# Designing a nanobody against a DUF3284 protein

A phenylalanine on a loop, beside a helix that offers a pair of isoleucines, marks the binding site on our target, a DUF3284 domain-containing protein from Traorella. The binder is a nanobody of 125 residues. All structures and outcomes described here are model predictions, and none comes from an experiment.

Target sequence, possibly a single domain of the protein: MKVNVEMNLSQKDFFDYLTQSLIIDIFKNTDKFKNTNEIKKGLQYKKKFKQAGNKELEGNVEIIEYVSPESYISKIQLNSNISHIGYEIEKIDDDHIRVTYTETFDSTKKLHVWNYKIISFILFYFNAKKMKKMLIAMEHHILNKEESI

Starting nanobody: QVQLVESGGGSVQAGGSLRLSCAASGTTSSILLVGWFRQAPGKEREGVAALSVRDGGTYYADSVKGRFTVSLDNAKNTVYLQMNSLKPEDTALYYCAAFLRSDDGGTVRRSFQYWGQGTQVTVSA

Backbone model:
Amino acid sequence: MKVNVEMNLSQKDFFDYLTQSLIIDIFKNTDKFKNTNEIKKGLQYKKKFKQAGNKELEGNVEIIEYVSPESYISKIQLNSNISHIGYEIEKIDDDHIRVTYTETFDSTKKLHVWNYKIISFILFYFNAKKMKKMLIAMEHHILNKEESI
Amino acid sequence: QVQLVESGGGSVQAGGSLRLSCAASGTTSSILLVGWFRQAPGKEREGVAALSVRDGGTYYADSVKGRFTVSLDNAKNTVYLQMNSLKPEDTALYYCAAFLRSDDGGTVRRSFQYWGQGTQVTVSA
């Protein structure tokens, strides 16, 4: 799944927001930073993900690319499922950027190929609309420094 | 360009309370987050709480939720950590740290950049 949104932000402001969100997520999911105070490639932490209903799954989050202010890629492993979530930030000018959000999904189980293709197509189509709305909301949040929690 | 000074540490019996202060000076307008961290002897440094300066959001480690509260006094440029129902396990050297906006130099390391010297908290049984 791949979506693009143009934003009235600098690269640095958007990348700082991503980094701040990651720091907050680590605090919410762990009691401590393990062996590092730096956000960089190779940083890992455990995270609980909500499923439909009241179920929670524990997954592993790993930063696999961290190139400020241009690129941020994470890998999420939930049981046999692997997702990559990536942001690529292109500067149009000093206060105008194009953000490309990419999400890929794969499974370590080699199940029915036809079922996988159908499921992946439905997930990407639905998630693309949802993710575009999320990116627009992120821009609004970053621009409005007076916004409450 | 940011200076952080912790205060309010001390010795207290289990079940007691302390309030730590983190006074910020210098170019404080660049601060995005203030974090509280602690380190016990022989252990790794861990995050305790964080405050988002822009929107006032507060975040806590599971081990301190419901017992600790972080708050901001903008007029004094001071962040507080109210610690209630203290346990011997809370014994540590406590630090505040600031996470700043990116500068024009394209900072390659993304971490808390400015740290105080720390204040000792000791909780006896």
């Amino acid at each position: 799944m791949k979506v693009n949104v143009e934003m009235n932000l600098s690269q640095k402001d958007f990348f700082d927001y991503l980094t701040q969100s990651l720091i907050i997520d680590i605090f919410k999911n762990t009691d401590k930073f393990k062996n590092t105070n730096e956000i960089k490639k190779g940083l890992q932490y455990k995270k609980k993900f909500k499923q439909a209903g009241n179920k929670e799954l524990e997954g592993n989050v790993e930063i696999i690319e961290y190139v400020s202010p241009e690129s941020y890629i994470s890998k999420i492993q939930l049981n046999s499922n692997i997702s990559h979530i990536g942001y690529e930030i292109e500067k149009i000018d000093d206060d105008h950027i194009r953000v490309t959000y990419t999400e890929t999904f794969d499974s370590t189980k080699k199940l029915h190929v036809w079922n996988y293709k159908i499921i992946s197509f439905i997930l990407f189509y639905f998630n693309a609309k949802k993710m575009k709305k999320m990116l627009i909301a992120m821009e609004h949040h970053i621009l409005n420094k007076e916004e409450s929690i | 360009q940011v200076q952080l000074v912790e205060s309010g540490g001390g010795s207290v019996q289990a079940g007691g309370s302390l309030r730590l202060s983190c006074a910020a000076s210098g170019t404080t307008s660049s601060i995005l987050l203030v974090g509280w961290f602690r380190q016990a002897p022989g252990k790794e440094r861990e995050g305790v709480a964080a405050l988002s300066v822009r929107d006032g959001g507060t975040y806590y480690a599971d081990s301190v939720k419901g017992r600790f509260t972080v708050s901001l006094d903008n007029a004094k440029n001071t962040v507080y950590l109210q610690m209630n129902s203290l346990k011997p396990e809370d014994t540590a050297l406590y630090y505040c740290a600031a996470f700043l906006r990116s500068d024009d130099g394209g900072t390659v390391r993304r971490s808390f950049q400015y740290w105080g010297q720390g204040t000792q908290v000791t909780v006896s049984a």

Numbering runs sequentially along each chain, without an antibody numbering scheme. At the start, the nanobody's CDR3 lies along the target helix from K12 to I23, CDR1 touches target D16 and I24, and framework residue F37 meets that loop phenylalanine, F33. Each variant carries an edit to the nanobody and is compared with the baseline, the best design so far.

## 1. F112L

F112L is predicted to bind much more weakly. In the baseline, the ring of CDR3 residue F112 rests against target I23. Leucine is also hydrophobic, but smaller and not flat, so it may cover this surface less well. The variant cannot be placed reliably on the target.

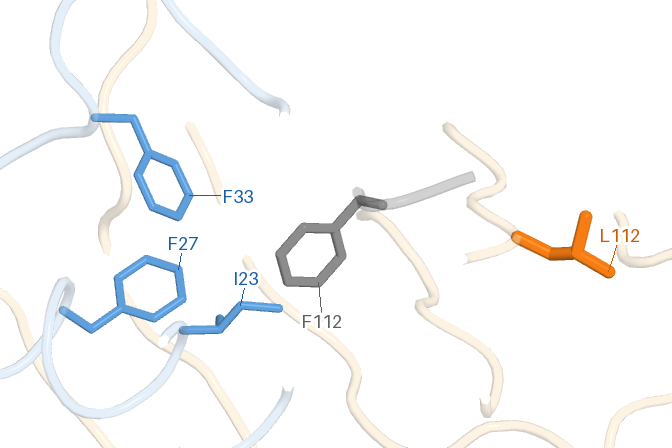
F112L overlaid on the baseline pose near target I23, F27 and F33, with the old side chain gray, the new one orange and target residues blue. Here and below, any dashes link polar atoms that lie close in one sampled model; the discussion ignores those that don't recur across predictions.

## 2. S52E

S52E is expected to reduce affinity sharply. The small hydroxyl side chain of S52, in CDR2, forms a hydrogen bond with target Q20. With glutamate, the binding geometry becomes uncertain. A longer, charged side chain probably fits poorly where serine sits close to its partner.

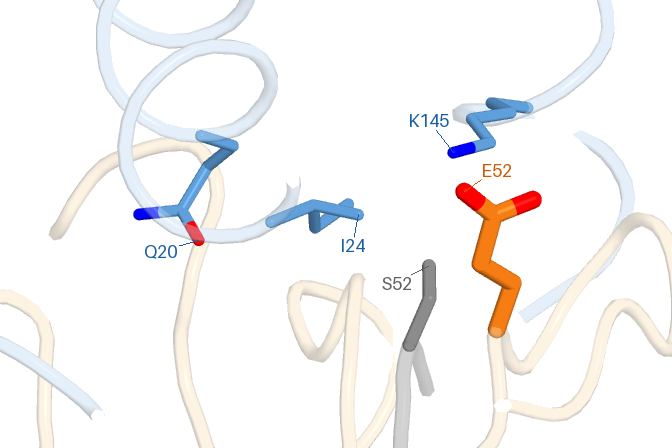
S52E with target Q20, I24 and K145.

## 3. G57T

G57T is predicted to destabilize the complex severely. G57, in CDR2, has no persistent contact with the target, yet threonine leaves the nanobody without a dependable placement. Contacts do not explain this. Glycine may permit a backbone turn that a β-branched residue resists.

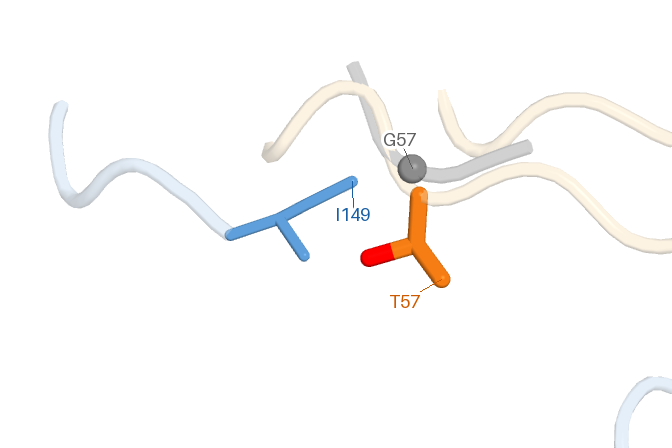
G57T superimposed on the baseline pose, with target I149.

## 4. R110K

R110K is expected to enhance affinity. R110, in CDR3, forms a salt bridge with target D16 and touches T19, whereas lysine lies against target Y66 instead. Trading away a salt bridge is not an obvious gain, so the contacts leave the reason open. Lysine keeps the positive charge with a slimmer tip, which may let the loop settle differently. R110K enters the baseline.

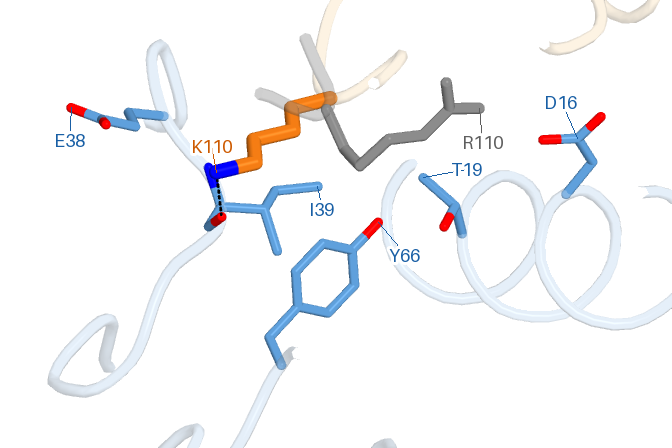
R110K among target D16, T19, E38, I39 and Y66.

## 5. Y59D

Y59D is predicted to diminish binding greatly. In the baseline, CDR2 residue Y59 spreads across target I24, F27 and K28. Aspartate might seem a partner for K28, but it puts a short, charged group beside nonpolar side chains, a likely poor match. No trustworthy arrangement of the complex emerges.

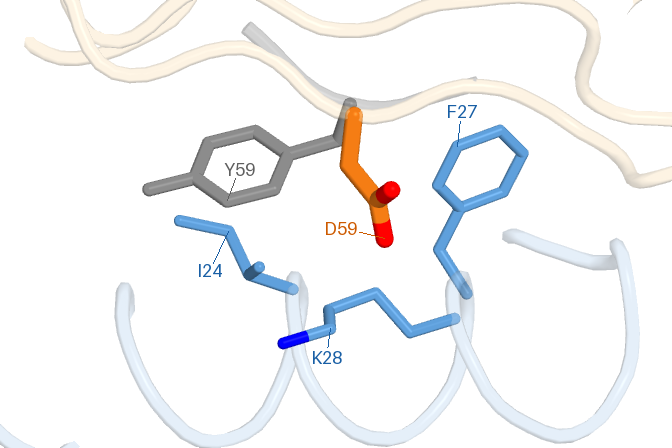
Y59D laid onto the baseline pose beside target I24, F27 and K28.

## 6. F112V

F112V is far inferior by the score. In the current baseline, the nanobody's F112 touches both I23 and F33 of the target. Valine gives no reliable binding mode, just as leucine gave none earlier. Together they suggest that hydrophobicity alone is insufficient, and that the ring's size or shape matters.

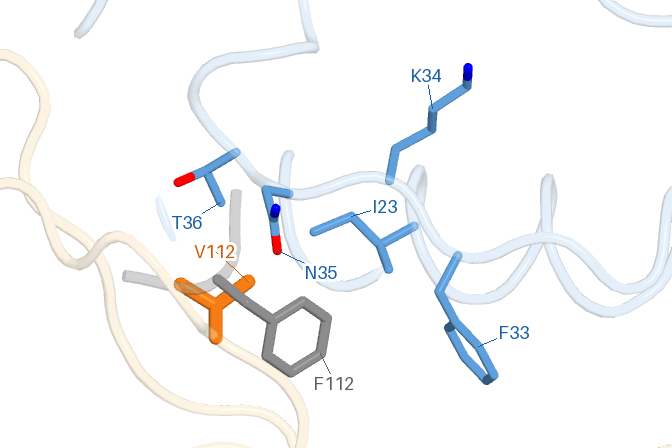
F112V with target I23, F33, K34, N35 and T36.

## 7. Y59G

With Y59G, the nanobody is predicted to bind far more weakly. Glycine removes the side chain that covers target I24, F27 and K28, and the docking becomes uncertain. Since no charge is introduced, the loss of the ring probably accounts for much of aspartate's cost too.

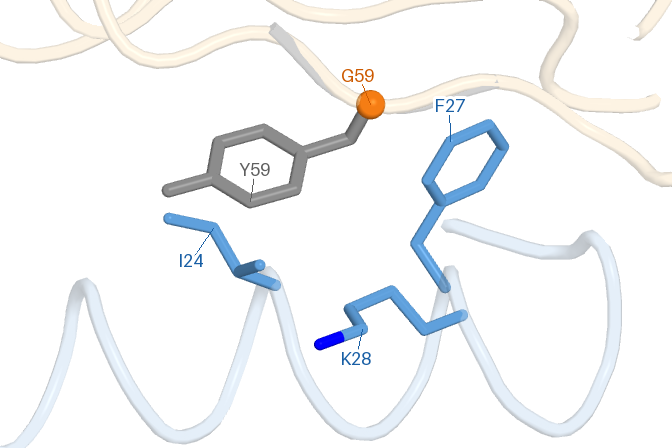
Y59G overlaid on the baseline pose, with target I24, F27 and K28.

## 8. K110L

K110L is expected to reduce affinity substantially. The nanobody's K110 lies against target Y66, a contact that leucine might in principle also make. The variant, however, has no well-defined placement. Lysine's length or charge appears to supply something that a branched hydrocarbon lacks.

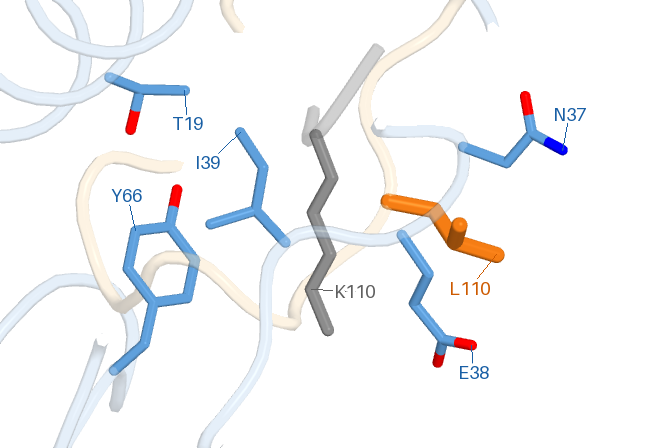
K110L superimposed on the baseline pose near target T19, N37, E38, I39 and Y66.

## 9. Y59L

Y59L is predicted to destabilize the complex strongly. Leucine offers nonpolar surface to target I24, F27 and K28, but lacks tyrosine's reach, flat face and hydroxyl. The model finds no convincing complex, which suggests that this patch needs more than a greasy side chain.

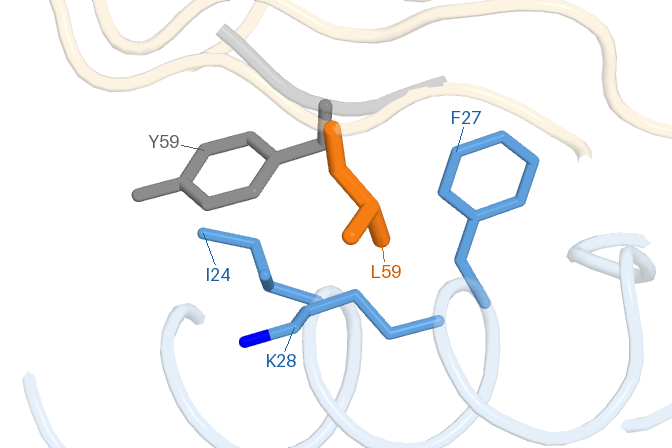
Y59L laid onto the baseline pose next to target I24, F27 and K28.

## 10. K110N

A large drop in affinity is expected for K110N. Asparagine is polar, but it is neutral and shorter than the lysine that reaches target Y66. Its binding geometry is unresolved, so polarity alone does not seem to replace lysine.

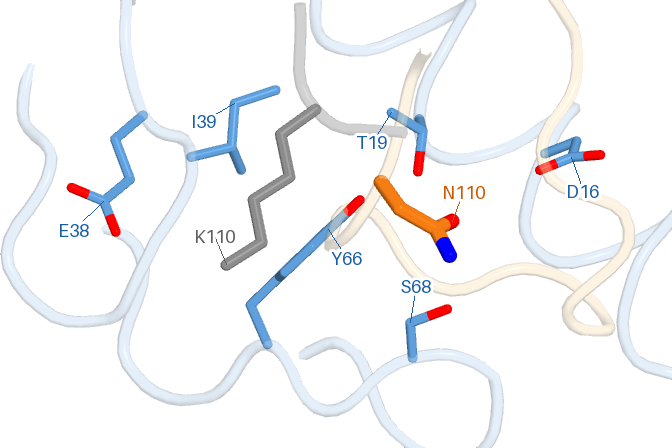
K110N overlaid on the baseline pose, with target D16, T19, E38, I39, Y66 and S68.

## 11. K110Y

K110Y is predicted to diminish binding markedly. Tyrosine could conceivably stack with target Y66, lysine's partner, but no dependable complex results. Leucine, asparagine and tyrosine all lack the positive charge shared by arginine and lysine. That charge plausibly suits a neighborhood containing the target's acidic D16 and E38.

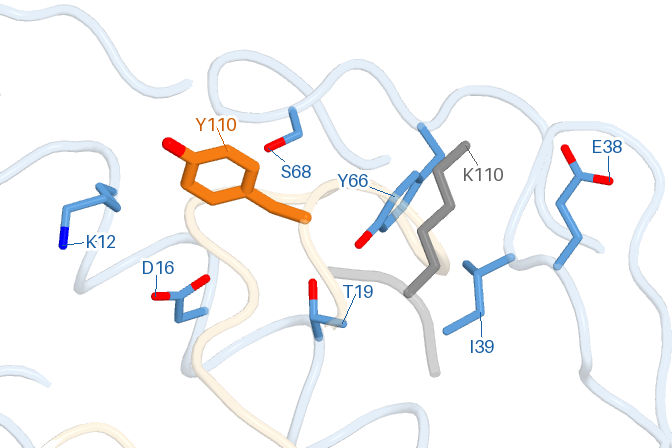
K110Y superimposed on the baseline pose among target K12, D16, T19, E38, I39, Y66 and S68.

## 12. S102D

S102D ranks far below the baseline by the score. S102, in CDR3, sits against target K12, makes backbone hydrogen bonds with K12 and D16, and also bonds to D16 through its hydroxyl. Aspartate adds bulk and brings a negative charge near D16, and either could disturb this close fit. The variant's position on the target is uncertain.

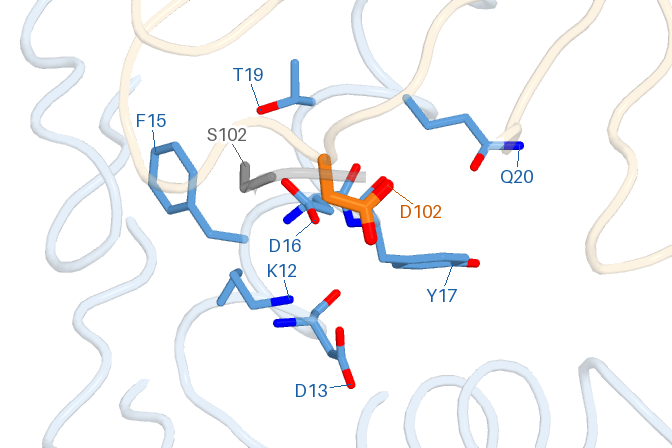
S102D laid onto the baseline pose, with target K12, D13, F15, D16, Y17, T19 and Q20.

## 13. S102T

S102T is predicted to bind much more weakly. Threonine retains a hydroxyl like the one that bonds to target D16 and adds only a methyl group, yet it yields no reliable placement. Taken with aspartate, this suggests there is little spare room where the loop meets target K12 and D16.

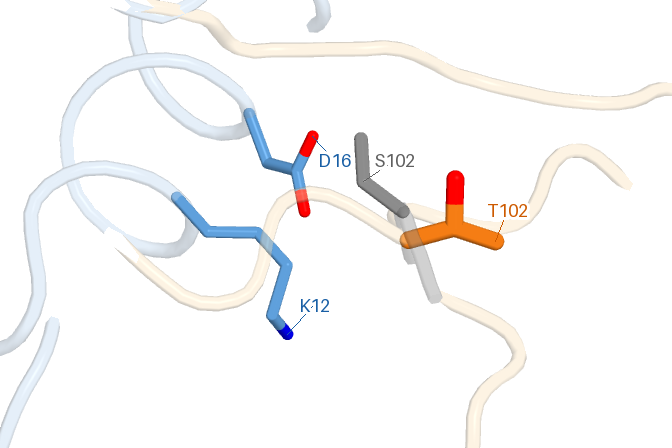
S102T overlaid on the baseline pose beside target K12 and D16.

## 14. Y59I

Y59I is expected to reduce affinity drastically. Isoleucine replaces the ring lying over target I24, F27 and K28, and the binding mode is again ill-defined. Aspartate, glycine, leucine and isoleucine differ widely, but none has a broad aromatic face, probably the feature this patch favors.

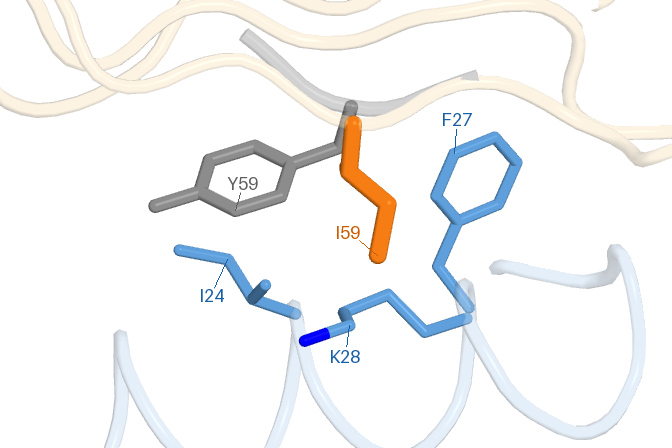
Y59I superimposed on the baseline pose near target I24, F27 and K28.

## 15. S111A

S111A is predicted to boost binding greatly. S111, in CDR3, only grazes target T36 and N37. Alanine nestles against target I23, F33 and I39, and its backbone forms a hydrogen bond with the backbone of N37. Removing the hydroxyl probably lets this position enter a nonpolar pocket without burying a polar group.

The rest of the loop responds. The nanobody's G106 gains a backbone-to-backbone hydrogen bond with target S68, and its V108 now touches target E38 and K40, while S102 loses its side-chain bond to D16. S111A joins R110K in the baseline.

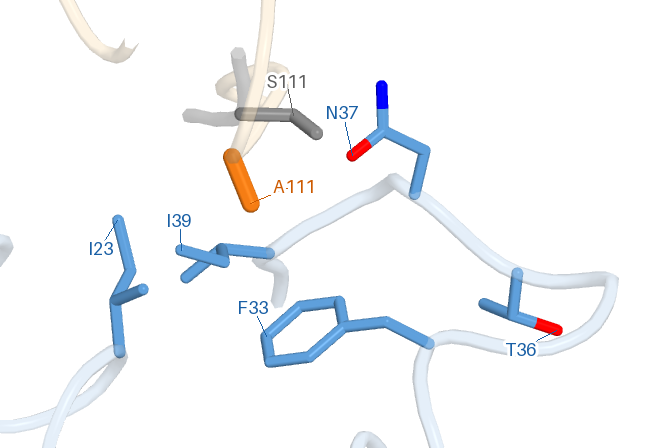
S111A with target I23, F33, T36, N37 and I39.

## 16. G105D

G105D is predicted to leave binding about unchanged. G105, in CDR3, merely brushes target S68 and P69. Aspartate forms a salt bridge with target K12 and rests on P69, while the nanobody's T107 gains a contact with target V67. The costs of desolvating a charge and replacing a flexible glycine may offset these additions. The edit is not kept.

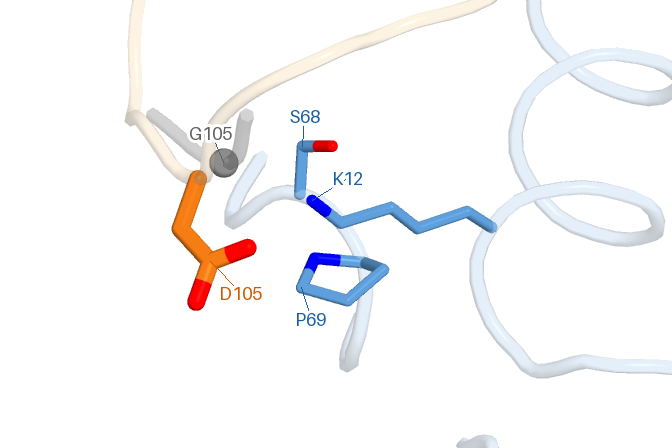
G105D beside target K12, S68 and P69.

## What this target wants from a binder

The best design combines R110K and S111A. It is far superior to the start by the score, and its interface is predicted with confidence.

Final nanobody: QVQLVESGGGSVQAGGSLRLSCAASGTTSSILLVGWFRQAPGKEREGVAALSVRDGGTYYADSVKGRFTVSLDNAKNTVYLQMNSLKPEDTALYYCAAFLRSDDGGTVRKAFQYWGQGTQVTVSA

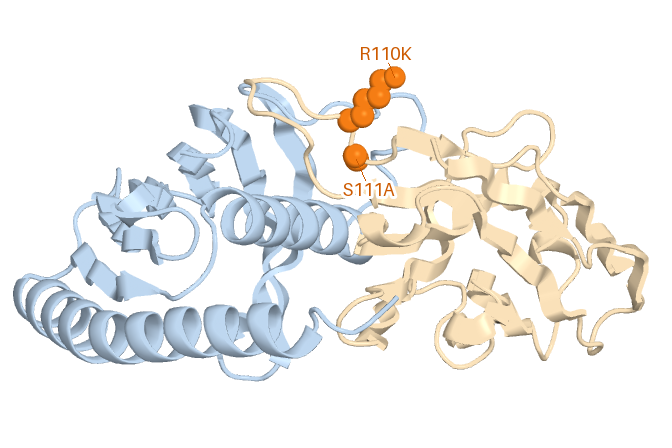
The final complex, with the target pale blue, the nanobody pale orange and the side chains that differ from the start as orange spheres.

The predictions favor a nonpolar center built around target I23, I24, F27, F33 and I39. On the nanobody, they favor aromatic rings at Y59 and F112 and a small nonpolar side chain at A111. L33, F37, A50 and F99 also contribute contacts, though they are untested.

Around this center, the model prefers serine at nanobody position 52, facing target Q20, and at 102, facing K12 and D16. It also prefers glycine to threonine at 57. CDR3 is further held by backbone hydrogen bonds to target N37, I39 and S68, and by salt bridges from R101 to target D13 and from R109 to target D16. Lysine fares best of the residues tried at nanobody position 110, although it is not among the final direct contacts and may act indirectly.

The predictions argue against swapping the aromatic rings for smaller side chains, enlarging the serines at 52 and 102, or removing the charge at 110. An added salt bridge at position 105 brings no clear predicted gain. The largest comes from fitting a methyl group into the target's nonpolar pocket.